A nanobody against a Burkholderiales transglycosylase SLT domain-containing protein

The target was a transglycosylase SLT domain-containing protein from Burkholderiales, or possibly one domain of it: MTARRCRPWLLAVWLLGGPAHACWQDAAARYGVNASLLYAIARTESRLDPLARGRTNANGSYDIGLMQINSGWLPTLRRYGIGERQLYDACTNIHIGAWILAQNMRRLGNSWDAVGAYNAADPKKRLAYALKVYRNLPPTVQP

The starting binder was this nanobody, numbered sequentially along its chain: DVQLVESGGGLVQPGGSLRLSCAASESTLRRYEMAWYRQGPGEQRELVAVITSGGNTAYADSVKGRFTISRDNAKNMVYLLMSNLRPEDTAVYYCNRNFFGPWGQGTQVTVSS

Here is the predicted structure of the unmutated complex.
């Protein structure tokens, strides 16, 4: 069965960022969140750098990878076989970020506050963060 | 489920003013951030203004100093007072509490000399 072979131009798309496109849609579908929102959060958090590591915070925590997953999640994630090393994998990081966002959406609804809560516990800082995310939405976010 | 209805749009000359209204079907509006968005001909929908439940506001740079968002929680209303209107303010205006849609019909604002 050779008719379904991957063509070279499809491989070039993957090298230019194609795998990240597929992971956004899969993670969004799995957790019931918007794919463009996940992308905008990743742009806001790391400028789409899967190897990003945030500075260590005063409490000893730090943010990991594409969506800047806080290290405070590691004890929970370890129960699912996910450690810090796995969070530098872009698709794994996107899925965990989507899972976190979905928890915010369950608690706060499809709201500006739920988006802001991805980054900030303080309600005053949530609006500022959500505005940054909004400015990073791709052009195709029209429902 | 909250239904939002936009009104107050129309045809206005450059430099003129309009007040848009957003009416909610339920009394729970006071707990939410509310926002006005607009979509011009052939353009993406863009954020215009946001007001928090506590009354703090933020504006797009293109409208700062000209537009004012406000809310009347007793009447379940959100307003957008638009002053010194320009042709580039021509758009369909939407109010929404959601970060994304769904979107209502909106209200058309046309600024033309």
């Amino acid at each position: 069965m050779t008719a379904r072979r991957c063509r070279p131009w499809l491989l070039a798309v993957w090298l230019l960022g194609g795998p990240a496109h597929a992971c956004w849609q899969d993670a969004a579908a799995r957790y019931g969140v918007n794919a463009s929102l996940l992308y905008a959060i990743a742009r806001t958090e790391s400028r789409l750098d899967p190897l990003a590591r945030g500075r260590t915070n005063a409490n000893g925590s730090y943010d990991i990878g594409l969506m800047q997953i806080n290290s405070g999640w590691l004890p929970t994630l370890r129960r699912y076989g996910i450690g810090e090393r796995q969070l530098y994998d872009a698709c794994t990081n996107i899925h965990i970020g989507a899972w976190i966002l979905a928890q915010n959406m369950r608690r706060l609804g499809n709201s500006w506050d739920a988006v802001g809560a991805y980054n900030a516990a303080d309600p005053k800082k949530r609006l500022a963060y959500a505005l940054k995310v909004y400015r990073n939405l791709p052009p195709t976010v029209q429902p | 489920d909250v239904q939002l209805v936009e009104s107050g749009g129309g045809l206005v000359q450059p430099g003129g003013s309009l007040r848009l209204s957003c009416a909610a079907s339920e009394s729970t509006l006071r707990r939410y951030e509310m926002a006005w968005y607009r979509q011009g001909p052939g353009e993406q929908r863009e954020l215009v203004a946001v007001i928090t439940s506590g009354g703090n506001t933020a504006y797009a740079d293109s409208v700062k100093g000209r537009f004012t968002i406000s809310r009347d929680n007793a009447k379940n209303m959100v307003y957008l007072l638009m002053s010194n209107l320009r042709p580039e303010d021509t758009a369909v205006y939407y109010c929404n509490r959601n970060f994304f849609g769904p979107w209502g019909q909106g209200t058309q604002v046309t600024v033309s000399s």

All the structures and binding outcomes here came from prediction, and none was measured.

1. We begin in the binder's CDR3 with N98Y, where Asn98 rested against Asn110 in a target loop. Predicted affinity decreased. Tyrosine reached the same residue and found no other partner, so the ring seemed to add bulk for no return. The starting design remained the current lead.

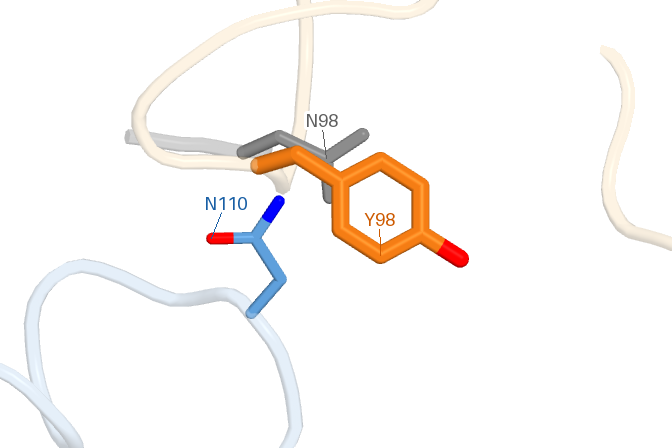
N98Y beside target Asn110, with the old side chain in gray, the new one in orange and target residues in blue. Only one of the repeated predictions is pictured each time, with dashes for its possible hydrogen bonds; the description keeps to bonds found in a majority of the models.

2. Next came two CDR3 replacements, R97Y and F99P. Arg97 grazed the target's Asn110, Ser111 and Trp112, while Phe99 lay against its hydrophobic Leu37, Trp112, Val115 and Tyr134. Computed binding went down sharply, and the nanobody could not be placed reliably. Proline may have constrained the loop, but swapping arginine for an aromatic ring could also have been responsible.

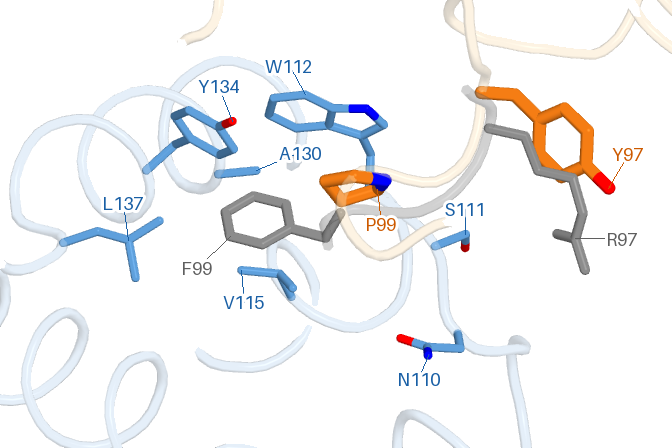
R97Y and F99P, with target residues including Asn110, Trp112, Val115 and Tyr134.

3. N98R put a long, positively charged side chain where the binder's asparagine had met target Asn110. Predicted affinity was essentially unchanged, and the current lead stayed. Arginine only brushed the target's Asn110 and Trp112, perhaps because it was flexible enough to turn aside.

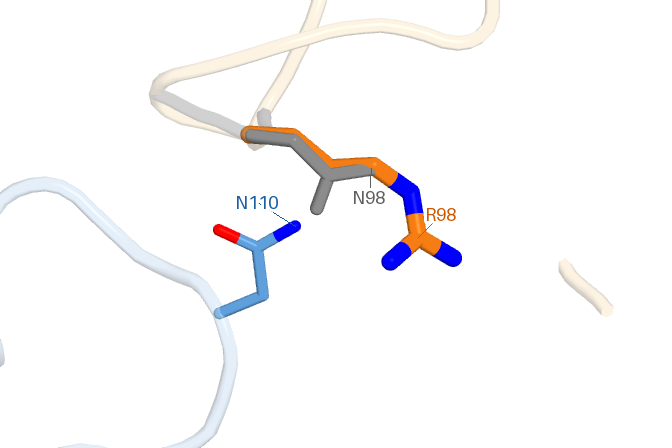
N98R near target Asn110.

4. F99G removed the CDR3 ring that touched the target's Leu37, Trp112, Val115 and Tyr134. This candidate was a better predicted binder and became the current lead. Glycine itself only skimmed Trp112 and Tyr134, but contacts shifted elsewhere. The binder's Glu33 reached target Ser111 and lost a close like-charge approach to Asp113, its Gln44 hydrogen-bonded to the backbone of target Leu137, and its Leu47 met target Leu131. Binder Tyr37 and Asn98 gave up some packing. The ring had probably kept the rest of the nanobody from settling.

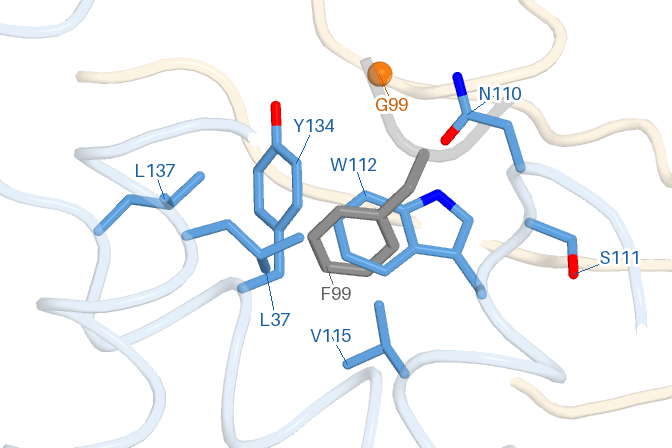
F99G, with target residues including Leu37, Trp112, Val115 and Tyr134.

5. This candidate combined E33I and N98S. Glu33, in CDR1, touched the target's Ser111 and Trp112 and hydrogen-bonded to the backbone of Trp112 and Asp113, while Asn98 made only glancing contact with Asn110 and Trp112. Computed binding went down. Isoleucine lay against target Trp112, Asp113 and Leu127, with a backbone hydrogen bond to Asp113, and serine met Asn110 and Ser111. Binder Arg97 gained hydrogen bonds, but Gln44, Leu47 and Ala58 lost contacts. The trade appeared unfavorable, though neither replacement could be singled out.

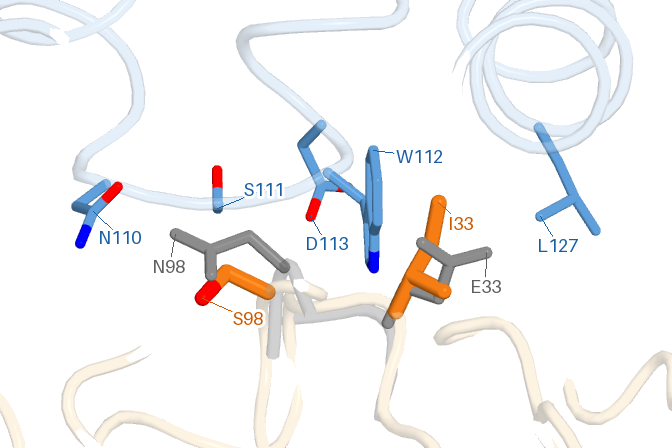
E33I and N98S with target Asn110, Ser111, Trp112, Asp113 and Leu127, the old binder laid onto the new pose.

6. G99S and F100E changed neighboring CDR3 positions. Gly99 lightly touched the target's Trp112 and Tyr134, and Phe100 sat against its Asn34, Leu37, Trp112 and Leu137. The result was a much poorer predicted binder with no dependable placement. A charge on that largely hydrophobic patch was a plausible cause, although the serine was not tested separately.

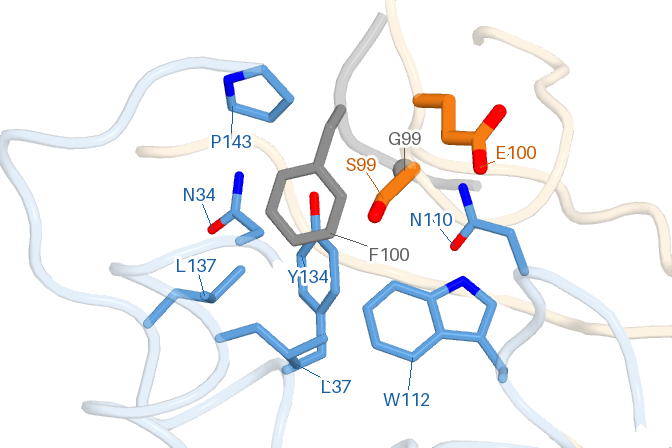
G99S and F100E laid onto the earlier design's pose, with target residues including Asn34, Leu37, Trp112 and Leu137.

7. E33I was then tried alone, replacing the binder glutamate that hydrogen-bonded to the backbone of target Trp112 and Asp113. Predicted affinity decreased steeply, and the binding mode became uncertain. Isoleucine's side chain cannot accept hydrogen bonds, so this version of the nanobody probably relied on the glutamate as an anchor. Why the loss was milder alongside N98S was unclear.

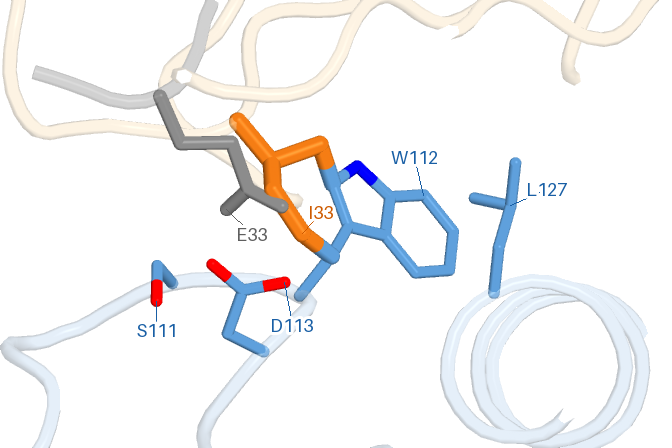
E33I with target Ser111, Trp112, Asp113 and Leu127.

8. A58E was paired with F100L. Ala58, in CDR2, touched target Leu127, and Phe100 covered the target's Asn34, Leu37, Trp112 and Leu137. Computed binding fell a long way, leaving no trustworthy model of the complex. Glutamate may have been a poor neighbor for Leu127, or leucine too small a substitute for the ring.

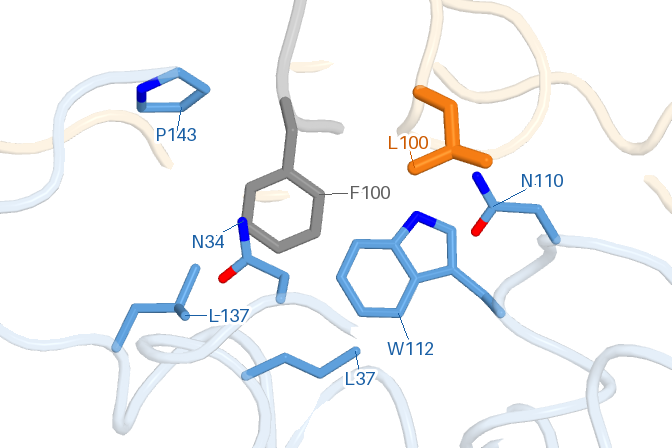
F100L laid onto the earlier design's pose, with target residues including Asn34, Leu37, Trp112 and Leu137.

9. N98F placed an aromatic ring where the binder's Asn98 just reached target Asn110 and Trp112. It made a far poorer predicted binder. The nanobody shifted, and Phe98 met the target's Trp112, Leu131 and Tyr134, with a backbone hydrogen bond to Trp112. Meanwhile, the binder's framework Tyr37 lost both its hydrogen bond to Trp112 and its contact with Tyr134, and Glu33 left Ser111. The ring seemed to win its contacts by displacing more useful ones.

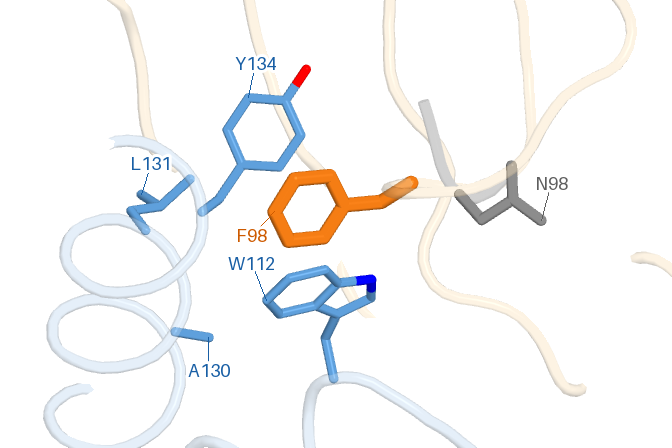
N98F with target Trp112, Ala130, Leu131 and Tyr134, the old binder laid onto the new pose.

10. F100G removed the binder side chain that lay across target Asn34, Leu37, Trp112 and Leu137. Predicted affinity decreased greatly, and no convincing complex emerged. Since this was the only replacement, it pointed directly to Phe100. Glycine had helped one position earlier, but here it probably left a hydrophobic patch uncovered and loosened the loop.

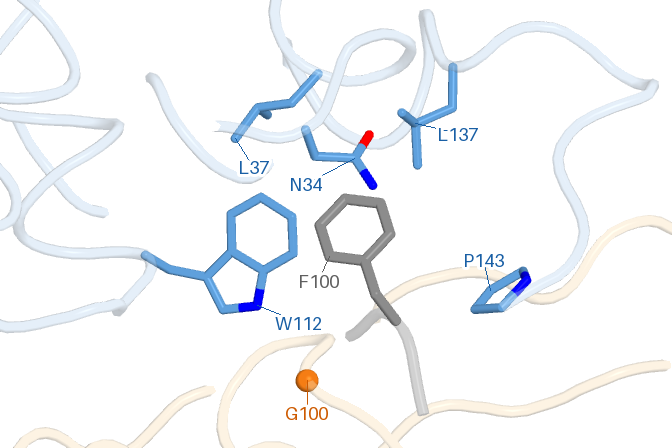
F100G laid onto the earlier design's pose, with target residues including Asn34, Leu37, Trp112 and Leu137.

11. E33I returned together with A58I. The binder's Glu33 held the backbone of target Trp112 and Asp113, and its Ala58 touched target Leu127. Computed binding went down heavily, with the nanobody's position unresolved. E33I alone had done the same, so we learned only that a larger hydrophobic residue at 58 did not rescue it.

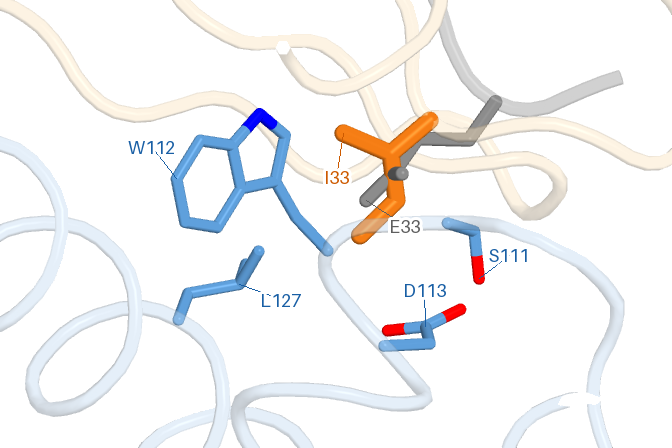
E33I beside target Ser111, Trp112, Asp113 and Leu127.

12. The next candidate carried T52H and G99L. Thr52, in CDR2, contacted target Leu127, and Gly99 skimmed target Trp112 and Tyr134. Predicted affinity increased, and both replacements joined Phe100 and Glu33 in the new current lead. Histidine now touched the target's Asp113, while leucine nestled against its Asn110, Ser111 and Trp112. Leucine may have restored packing without phenylalanine's bulk, but the credit could not be divided between the two changes.

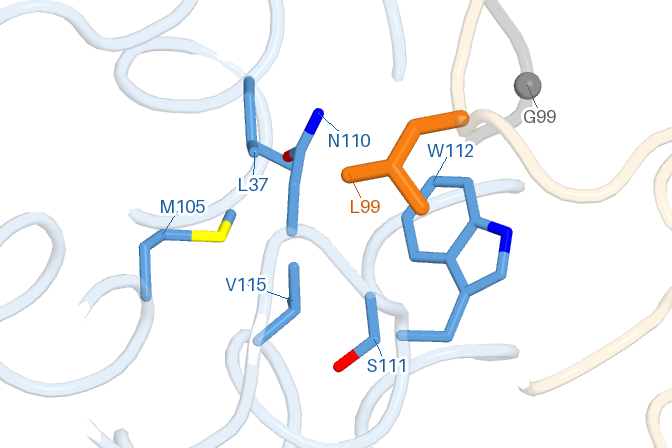
G99L with target residues including Asn110, Ser111 and Trp112.

13. E33I was tested on this lead, where the binder's Glu33 still touched target Ser111 and hydrogen-bonded to the backbone of Trp112 and Asp113. Computed binding held about level, and the current lead was kept. The nanobody moved, bringing isoleucine against the target's Trp112, Asp113, Arg126 and Leu127, with a backbone hydrogen bond to Asp113. Binder Tyr32 and Ala35 gained contacts, Tyr37 and His52 lost some, and Leu47 traded target Leu131 for a backbone hydrogen bond to Tyr134. This background apparently allowed an alternative fit that made up for the glutamate.

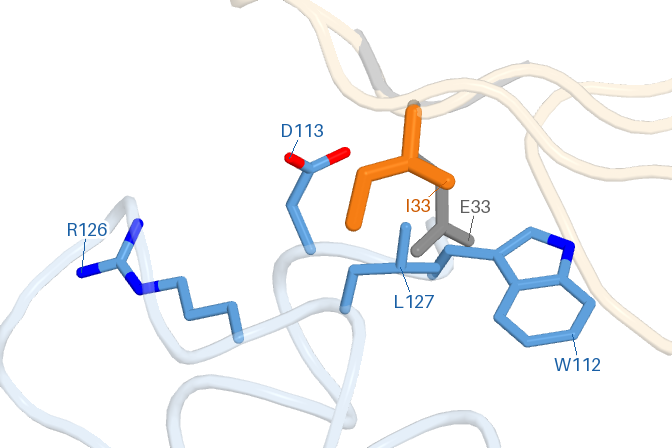
E33I with target Trp112, Asp113, Arg126 and Leu127, the old binder laid onto the new pose.

14. L99F restored the original CDR3 residue in place of the leucine lying against target Asn110, Ser111 and Trp112. Predicted affinity decreased markedly. Phenylalanine kept those partners and added the target's Leu37, Met105 and Val115, but the binder's Phe100 lost touch with Trp112. The larger ring probably crowded its neighbor out, which echoed the gain from F99G.

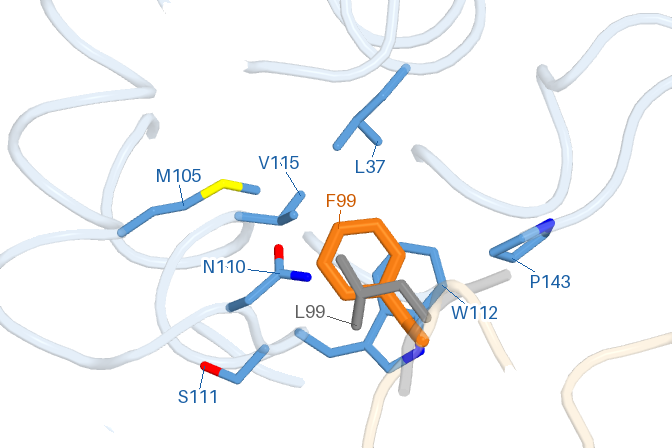
L99F with target residues including Leu37, Met105, Trp112 and Val115.

15. L99N and F100N made both CDR3 positions polar. Leu99 had met the target's Asn110, Ser111 and Trp112, and Phe100 its Asn34, Leu37, Trp112 and Leu137. This was a much poorer predicted binder, without a reliable docked structure. Small amides were presumably poor cover for the hydrophobic surface, though their separate effects were unknown.

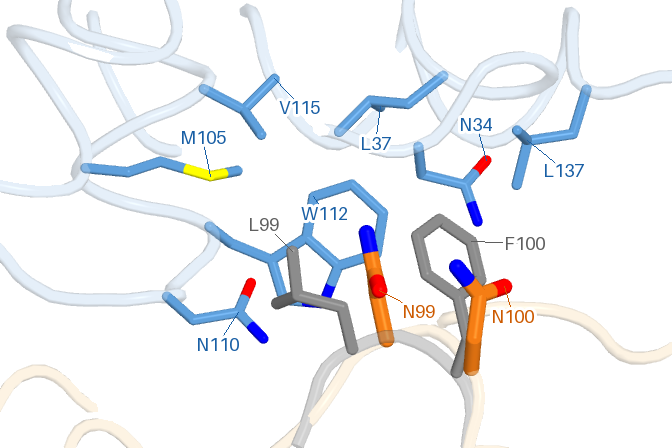
L99N and F100N with target residues including Leu37, Asn110, Trp112 and Leu137.

16. L99P and F100R replaced the same binder pair, which flanked target Trp112 and reached from Asn110 to Leu37 and Leu137. Down went computed binding, by a wide margin, and the placement was again uncertain. Proline could have distorted the loop, and arginine brought a charge to the leucine patch. Either might have been enough.

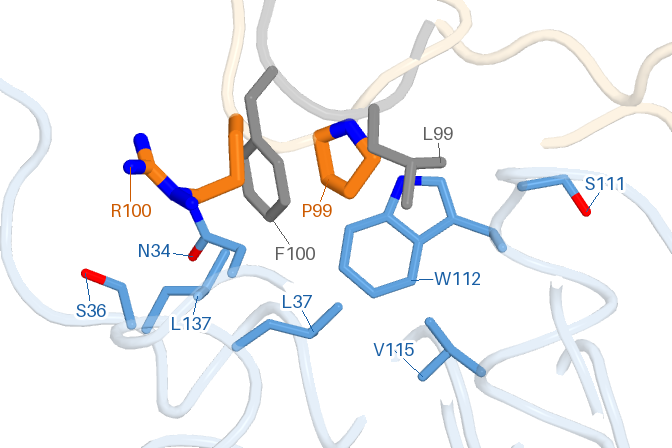
L99P and F100R with target residues including Leu37, Ser111, Trp112 and Leu137.

17. N98S changed a CDR3 residue that, in the current lead, had no consistent contact with the target. Predicted affinity decreased. Serine had no regular partner either, so the contacts did not explain the result. An effect on the loop's shape was possible.

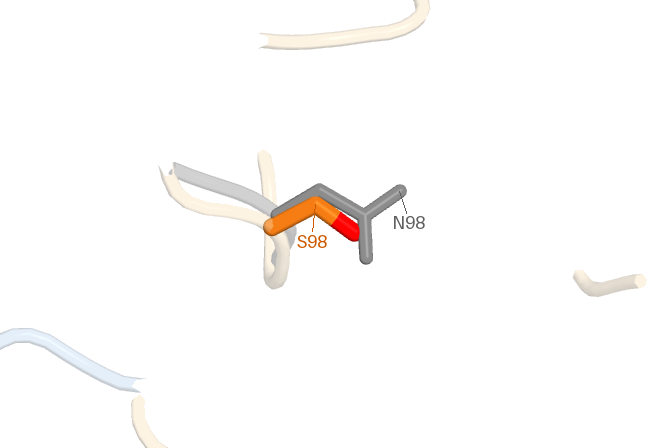
N98S, with no target residue close enough to be drawn.

18. H52N put a smaller polar side chain in CDR2, where histidine leaned against target Asp113. Computed binding went up, and this candidate became the current lead. Asparagine only brushed the target's Asp113 and Leu127. Farther away, the binder's Gln44 gained a hydrogen bond to target Thr140, and its Arg45 a backbone hydrogen bond to Tyr134, although Glu33 again came close to the like-charged Asp113. The smaller residue may have let the framework seat more closely.

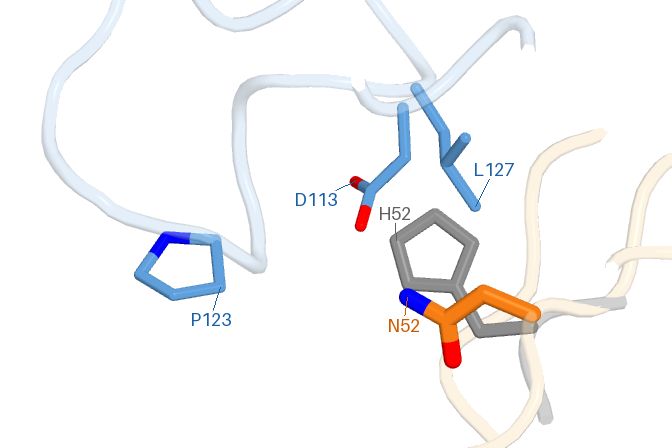
H52N with target Asp113, Pro123 and Leu127.

That candidate was the best overall. It differed from the start by just T52N and F99L, yet it was a far better predicted binder, with a confidently modelled interface.

Its sequence was: DVQLVESGGGLVQPGGSLRLSCAASESTLRRYEMAWYRQGPGEQRELVAVINSGGNTAYADSVKGRFTISRDNAKNMVYLLMSNLRPEDTAVYYCNRNLFGPWGQGTQVTVSS

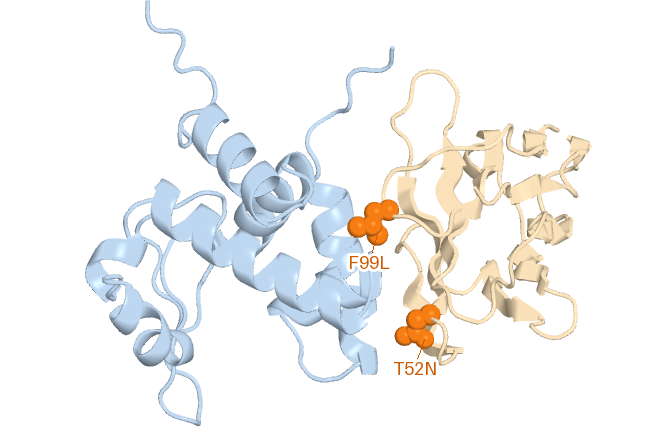
The whole final complex, with the target in pale blue, the binder in pale orange and the side chains that differ from the start as orange spheres.

So what did this target want? The predictions favored a binder gathered around the target's Trp112. In CDR3, they favored an aromatic Phe100 covering that tryptophan and target Leu37 and Leu137, beside a medium-sized hydrophobic Leu99. In CDR1, Glu33 supplied hydrogen bonds to the target backbone despite the nearby Asp113, and isoleucine matched it in only one background. In CDR2, a small polar Asn52 was preferred to histidine, while the nonpolar Val50 and Ala58 met target Leu127.

The binder's framework also carried the modelled interface, although it was never varied. Tyr37 hydrogen-bonded to target Trp112, Leu47 lay against Trp112, Leu131 and Tyr134, and Gln44 and Arg45 added hydrogen bonds to Thr140 and Tyr134.

The predictions disfavored aromatic rings at binder positions 98 and 99, and serine at 98, where asparagine or arginine did best. Every candidate that gave up Phe100 or put proline at 99 also fared badly, though only F100G was tested alone. Above all, they favored side chains that left room for the rest of the interface to settle, even when a larger one touched more of the target.